Q: Which surface of the target does this binder cover?

A: The target is a DUF433 domain-containing protein from a Caldilineaceae bacterium. The binder, a 70-residue minibinder with three helices, covers a hydrophobic helix face near the target's C-terminus, a long helix rich in charged residues, and a helix end and loops nearer the N-terminus. All structures and binding outcomes here are computed, not measured.

Q: Here is the target: MSIKPYKIIETAIGPMISESRTSVYDVLISQQEGEEFDSICVIHNLRPLQVRVALEYIEAHRAELEAELPGILARKAENERYHRAIAAERAQRPVVMTPARHAFYELLAKRREGNGPNGPYHPG

And here is the starting binder: MSEEELEEMLRFMEEAVRMYPDSDEIARVSVQVIQAAEAGDAKMARTLFRRVKYLRKLEFERLEREGRGQ

Predicted structure:
């Protein structure tokens, strides 16, 4: 039987997964959206044992967590609005064009040219 | 995946890449989203897009801490 090096930490804003910045609610949302175990690891950058601990906690507390989820989502939406205001200011800053950013903008531009009225992607 | 859904993802990712000029990870994963969508792997594209949302959240939290005069 292995030792569980991870745990759920109760905080004022809800249960959090140890050694991460991810809440149990973040995992619950992914689960409700149909994400499988390995996908949850990828989405939240969590180790398998972190996800296992979170899923065990969810199973044990599901009714309570699901009852609280609407309030959690409302807070996330409020944070998103504040976040977008800061983002608008930062979007005006000079940008260092790294290879990753260059690749992203090239793909975005190609897709939008190709997705015009007669683009080759799914003309359907 | 509908074209409407993909276009909303693209707008989000473009905004996120612009918002966080100091982070390459958002751009790198956003490239993976587009590539997965173009390969027809809608499930992978959606999974990776949710990772972009997570990365944006982390960058937001970092900037919020710094903006509090830390």
């Amino acid at each position: 039987m292995s030792i569980k090096p991870y745990k759920i930490i109760e905080t004022a804003i809800g249960p959090m997964i140890s050694e991460s910045r991810t809440s149990v609610y973040d995992v619950l949302i992914s689960q409700q959206e149909g994400e499988e175990f390995d996908s949850i690891c990828v989405i939240h950058n969590l180790r398998p044992l972190q996800v296992r601990v979170a899923l065990e906690y969810i199973e044990a507390h599901r009714a309570e967590l699901e009852a609280e989820l609407p309030g959690i989502l409302a807070r996330k939406a409020e944070n998103e609005r504040y976040h977008r205001a800061i983002a608008a200011e930062r979007a005006q800053r000079p940008v260092v064009m790294t290879p990753a950013r260059h690749a992203f903008y090239e793909l975005l531009a190609k897709r939008r040219e190709g997705n015009g009225p007669n683009g080759p992607y799914h003309p359907g | 995946m509908s074209e409407e859904e993909l276009e909303e993802m693209l707008r989000f990712m473009e905004e996120a890449v612009r918002m966080y000029p100091d982070s390459d990870e958002i751009a790198r994963v956003s490239v993976q989203v587009i590539q997965a969508a173009e390969a027809g792997d809608a499930k992978m594209a959606r999974t990776l897009f949710r990772r972009v949302k997570y990365l944006r959240k982390l960058e937001f939290e970092r900037l919020e801490r710094e903006g509090r005069g830390q």

The first trial changes binder arginine 18 to tyrosine, aspartate 22 to serine, valine 31 to tryptophan and tyrosine 54 to leucine. What happens?

A: Predicted binding is greatly reduced, and the variant cannot be placed reliably. Binder Val31 originally sits against target Ala103, Phe104 and Leu107, where tryptophan may be too bulky. Leucine also cannot make binder Tyr54's hydrogen bonds to target Thr22 and His44. No single edit can be blamed.

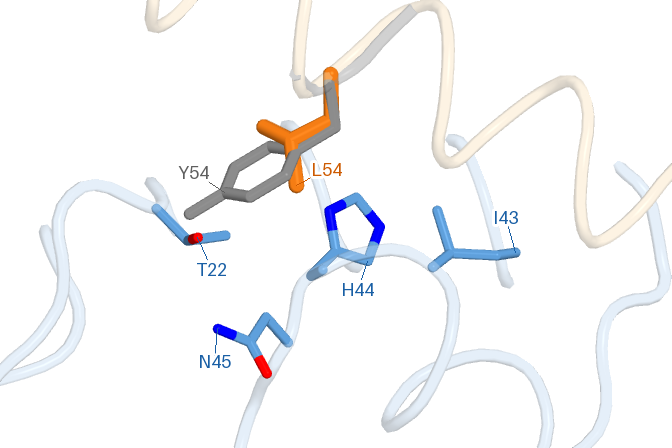
Binder tyrosine 54 to leucine, overlaid on the earlier pose near target Thr22 and His44, with the old side chain gray, the new one orange and target residues blue. These views use one predicted model apiece and draw its polar contacts as dashes; the discussion ignores those that don't recur across predictions.

Q: What about methionine 19 to tryptophan, in the binder's first helix?

A: Predicted binding is essentially unchanged, so the edit is not kept. Methionine touches target His83 and Ala87, while tryptophan lies against Arg84, Ala87 and Ala91. The larger side chain seems to trade one contact surface for a comparable one.

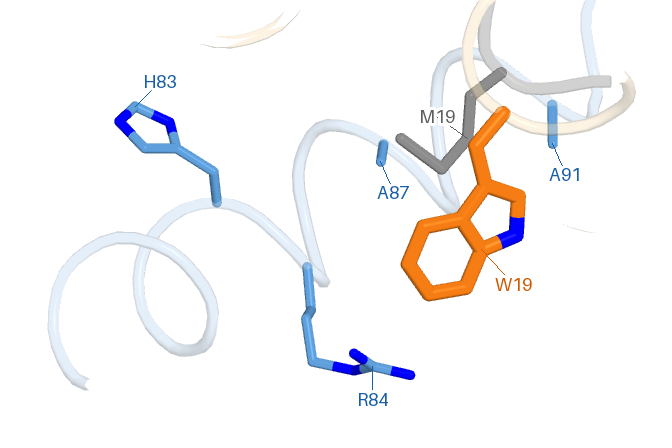
Binder methionine 19 to tryptophan, beside target His83, Arg84, Ala87 and Ala91.

Q: And arginine 18 to isoleucine with phenylalanine 60 to histidine?

A: The pair reduces predicted binding, leaving no dependable pose. In the starting design, binder Arg18 touches target Ala91, and binder Phe60 rests on target Tyr82 and His83. The smaller, more polar histidine may cover that surface poorly, though either edit could be responsible.

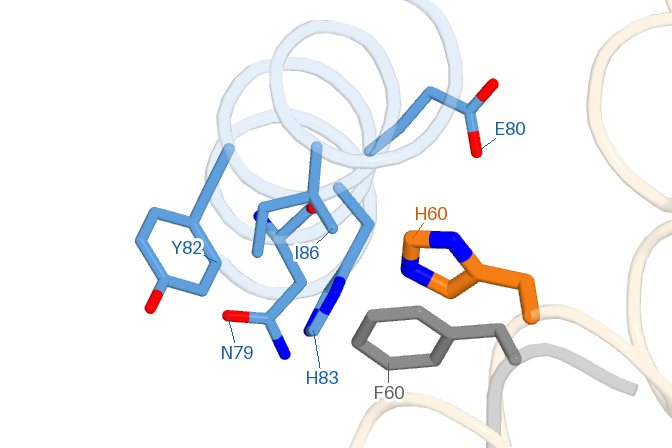
Binder phenylalanine 60 to histidine, near target Glu80, Tyr82 and His83.

Q: How does arginine 51 to methionine fare, in the third helix?

A: Predicted binding is reduced. Binder Arg51 lies along target Val42, Ile43 and Asn45 and hydrogen-bonds to the Val42 backbone. Methionine lacks its polar tip, a plausible cause, but the new contacts are too uncertain to describe.

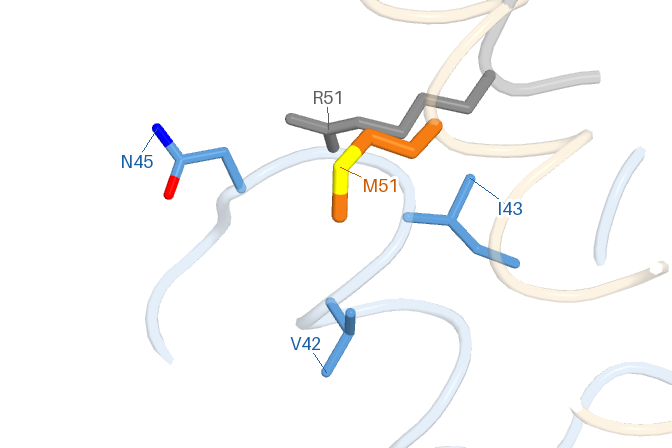
Binder arginine 51 to methionine, beside target Val42, Ile43 and Asn45.

Q: What does arginine 56 to glutamate do?

A: It improves predicted binding and gives the best design so far. Binder Arg56 forms a salt bridge with target Glu80 and contacts His83, but sits near the positive Arg84. Glutamate reverses this arrangement, pairing with Arg84 while sitting near Glu80. Complementing Arg84 apparently matters more from this position.

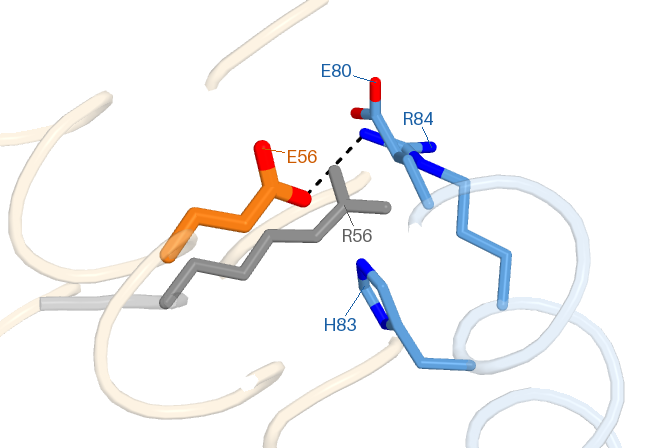
Binder arginine 56 to glutamate, with target Glu80, His83 and Arg84.

Q: On that design, what comes of methionine 13 to isoleucine, glutamate 14 to arginine, tyrosine 54 to histidine and arginine 65 to proline?

A: Together they reduce predicted binding and are dropped. Binder Ile13 still touches target Phe104, and binder His54 still touches target His44, though without the backbone hydrogen bond. Binder Arg14 replaces a salt bridge to target Arg112 with neighboring positive charges, and proline may disrupt the third helix. Their shares cannot be separated.

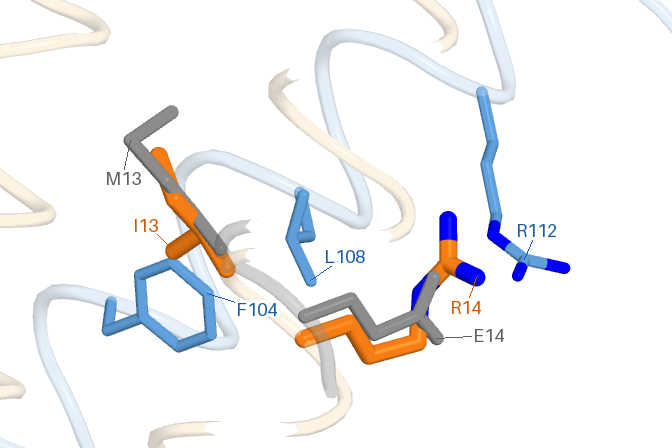
Binder glutamate 14 to arginine and methionine 13 to isoleucine, near target Phe104, Leu108 and Arg112.

Q: What about methionine 19 to glutamine with tyrosine 54 to phenylalanine?

A: Predicted binding is greatly improved, and both edits carry forward. Binder Gln19 keeps contact with target Ala87 but leaves Arg84. Binder Phe54 gives up the hydrogen bond to the target's His44 backbone and rests against Asp26 and His44. Nearby, binder Arg51 gains a hydrogen bond to the target's Ile43 backbone. The ring may settle better without its hydroxyl, but neither edit is tested alone.

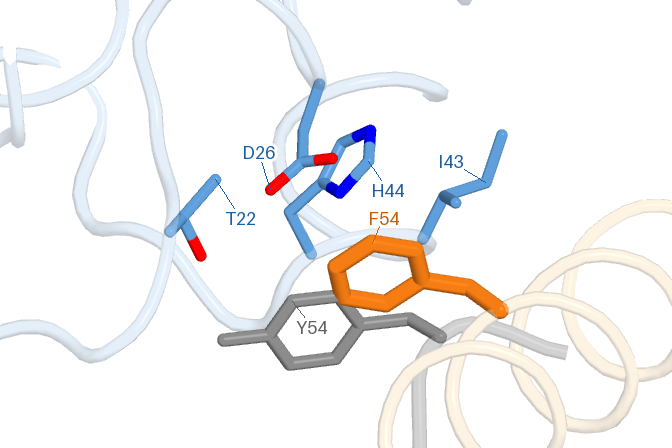
Binder tyrosine 54 to phenylalanine, among target Thr22, Asp26, Ile43 and His44.

Q: And valine 17 to tyrosine with proline 21 to tyrosine?

A: This leaves predicted binding about the same, and neither is kept. Binder Tyr17 retains target Arg101 and Tyr105 but loses Phe104, while Tyr21, in the binder's loop, reaches target Arg90 and Arg93. New contacts need not bring a net gain.

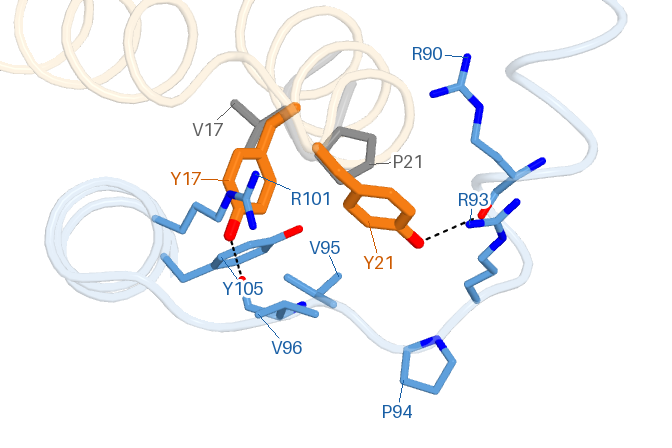
Binder valine 17 to tyrosine and proline 21 to tyrosine, near target Arg90, Arg93, Arg101 and Tyr105.

Q: What follows from serine 30 to isoleucine, in the second helix?

A: Predicted binding is effectively unchanged, so serine stays. Both side chains touch target Phe104, and extra hydrophobic bulk there seems to add little.

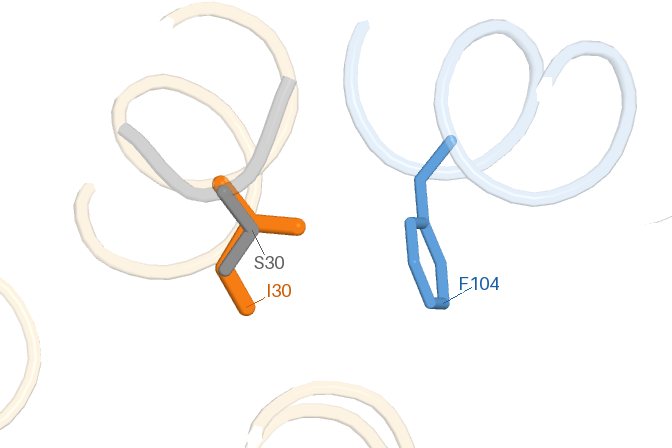
Binder serine 30 to isoleucine, beside target Phe104.

Q: How about phenylalanine 60 to leucine?

A: That reduces predicted binding. In the best design so far, binder Phe60 spans target Glu80, His83 and Arg84, whereas leucine reaches only His83. A broad, flat ring probably covers this helix face better than a branched side chain.

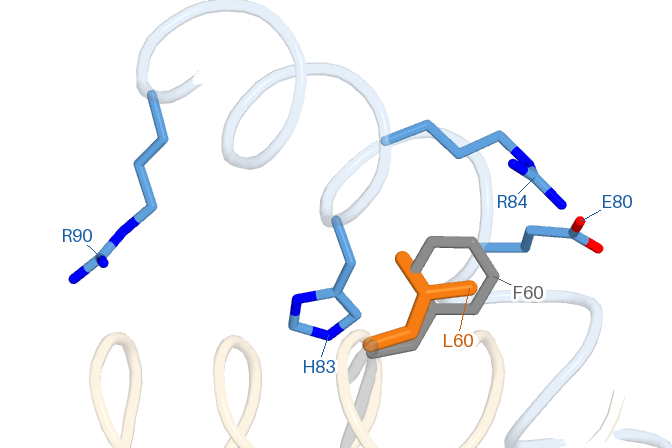
Binder phenylalanine 60 to leucine, with target Glu80, His83, Arg84 and Arg90.

Q: And phenylalanine 54 to arginine?

A: Predicted binding is reduced. Binder Arg54 keeps the contacts with target Asp26 and His44, even adding a salt bridge to Asp26 and hydrogen bonds to Thr22 and His44. These may not repay the cost of stripping water from a charged, flexible side chain and holding it still.

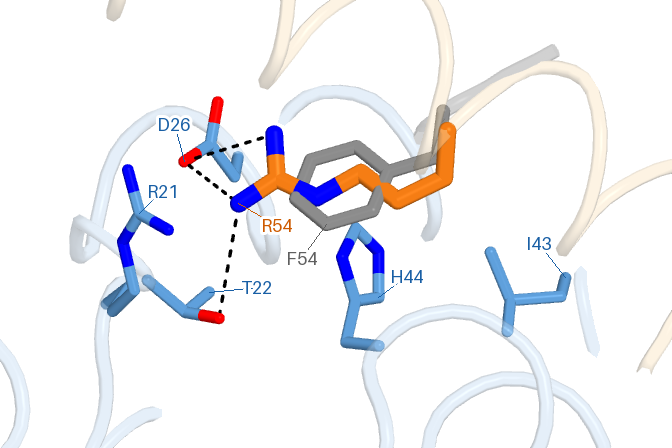
Binder phenylalanine 54 to arginine, among target Thr22, Asp26, Ile43 and His44.

Q: What does arginine 51 to lysine do?

A: It greatly reduces predicted binding. Lysine still touches target Ile43, but the backbone hydrogen bond shifts from Ile43 to Val42, and binder Glu64 loses its hydrogen bond to target His83. Positive charge alone appears insufficient, and arginine's flat guanidinium group may matter. The contacts do not fully explain so large a drop.

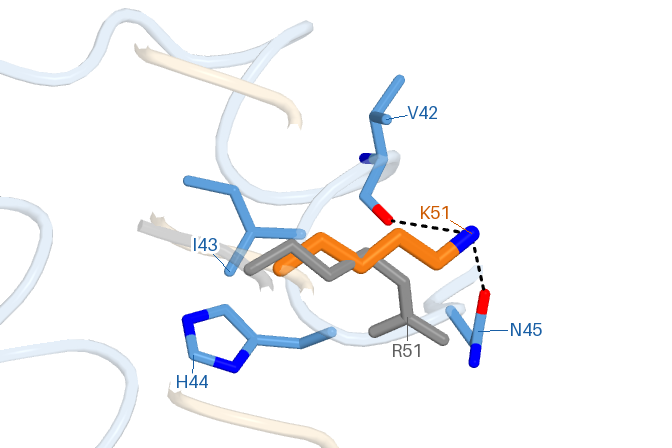
Binder arginine 51 to lysine, beside target Val42, Ile43, His44 and Asn45.

Q: How does glutamate 64 to methionine fare?

A: Predicted binding is reduced here. Binder Glu64 touches target Asn79 and hydrogen-bonds to His83, while methionine touches Asn79 and Tyr82 without that bond. Binder Arg51 also loses its hydrogen bond to the target backbone. A polar partner for His83 seems preferable at this position.

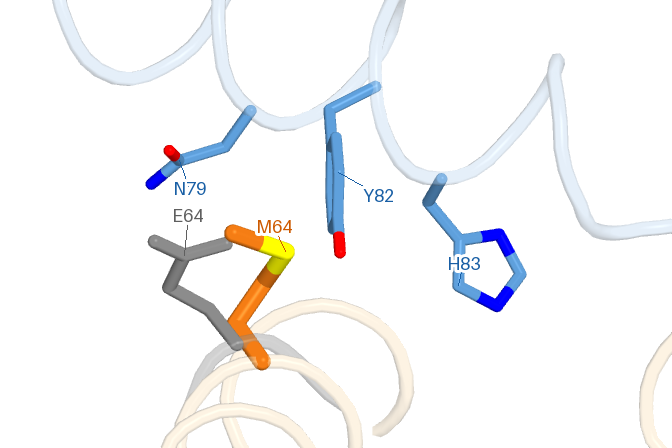
Binder glutamate 64 to methionine, near target Asn79, Tyr82 and His83.

Q: What about methionine 13 to glutamate, arginine 50 to glutamine, arginine 51 to glutamate and phenylalanine 54 to methionine?

A: The set sharply reduces predicted binding, and no trustworthy pose emerges. It puts a charge where the binder meets target Phe104, removes the charge that pairs with target Glu35, reverses the one beside target Ile43, and takes away the ring against target His44. Any of these could contribute.

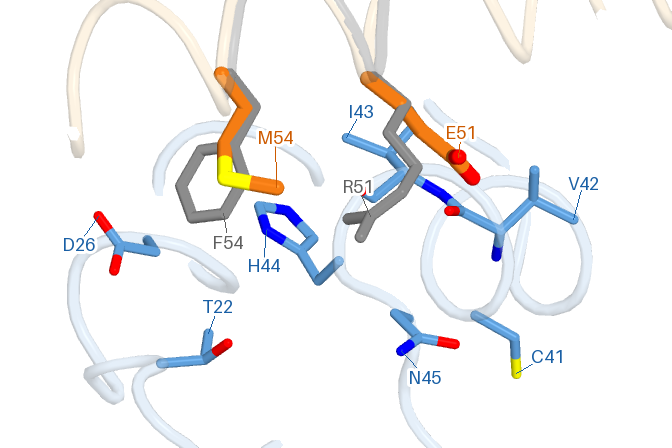
Binder phenylalanine 54 to methionine and arginine 51 to glutamate, overlaid on the earlier pose near target Asp26, Ile43 and His44.

Q: And phenylalanine 12 to tyrosine with glutamate 56 to lysine?

A: With these, predicted binding is reduced. Binder position 12 only grazes the target with either ring. Binder Lys56 loses the salt bridge to target Arg84 and finds no lasting partner. That fits a preference for negative charge at 56, although this trial does not isolate it.

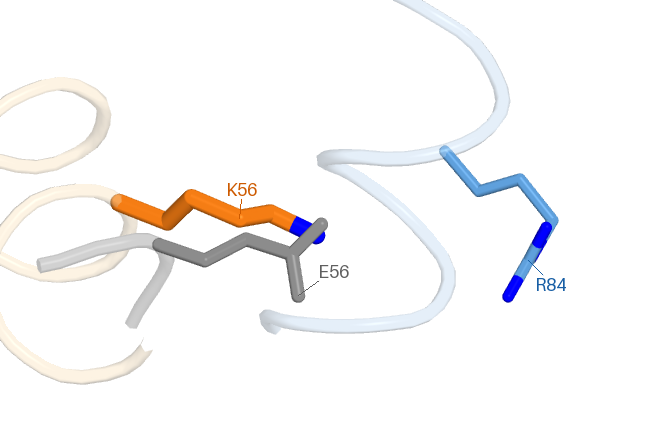
Binder glutamate 56 to lysine, beside target Arg84.

Q: What happens with arginine 51 to tryptophan and leucine 63 to asparagine?

A: Predicted binding is greatly reduced, and the binder's placement becomes uncertain. Tryptophan may fit poorly where binder Arg51 meets target Ile43, and asparagine may not replace binder Leu63's nonpolar contact with target His83 and Arg90.

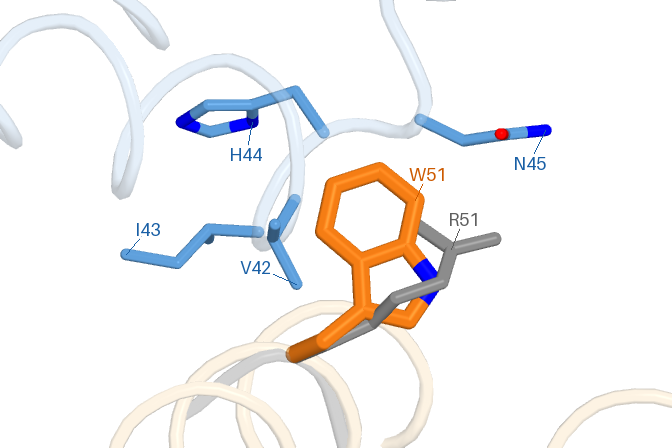
Binder arginine 51 to tryptophan, overlaid on the earlier pose near target Val42, Ile43 and Asn45.

Q: What about methionine 13 to glutamine, tyrosine 20 to phenylalanine, threonine 47 to isoleucine and glycine 67 to arginine?

A: These improve predicted binding, and all are kept. Binder Gln13 still touches target Phe104, while binder Phe20 loses a backbone hydrogen bond to target Arg101 and only brushes the surface. Binder Ile47 meets target Ser39 and Val42 as threonine does, with a more hydrophobic side chain. Binder Arg67 reaches target Tyr82, which glycine does not. Elsewhere, binder Asp22 and Glu25 gain salt bridges to target Arg93 and Arg21, respectively. Credit belongs to the set.

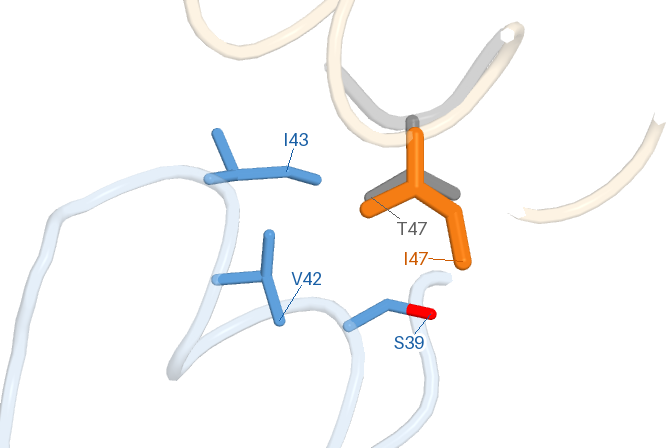
Binder threonine 47 to isoleucine, beside target Ser39, Val42 and Ile43.

Q: Which design is best overall?

A: That one, with predicted binding greatly improved over the start. It carries Gln13, Gln19, Phe20, Ile47, Phe54, Glu56 and Arg67.

Its sequence is: MSEEELEEMLRFQEEAVRQFPDSDEIARVSVQVIQAAEAGDAKMARILFRRVKFLEKLEFERLERERRGQ

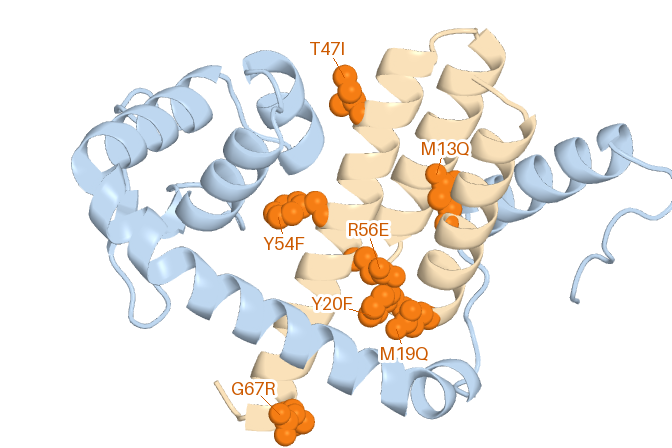
The final complex, with the target pale blue, the binder pale orange and side chains that differ from the start as orange spheres.

Q: So what does this target want from a binder?

A: The clearest preferences lie along the binder's third helix. The predictions favor arginine at 51 against target Ile43 and Asn45, although its hydrogen bond to the target backbone is absent from the best design and seems dispensable. They favor phenylalanine at 54 against target Asp26 and His44, glutamate at 56 opposite target Arg84, phenylalanine at 60 across target Glu80, His83 and Arg84, and glutamate at 64 bonding to target His83.

On the other helices, binder Leu10, Val17, Val31 and Ile34 cover the hydrophobic face around target Phe104, Leu107 and Leu108, flanked by binder glutamates pairing with target Arg111 and Arg112. That support comes mainly from the modelled structure, since none of these is edited alone.

The predictions argue against replacing binder Arg51, even with lysine, against positive charge at 54 or 56, and against a smaller side chain at 60. Extra bulk at 19 or 30 brings no clear predicted benefit.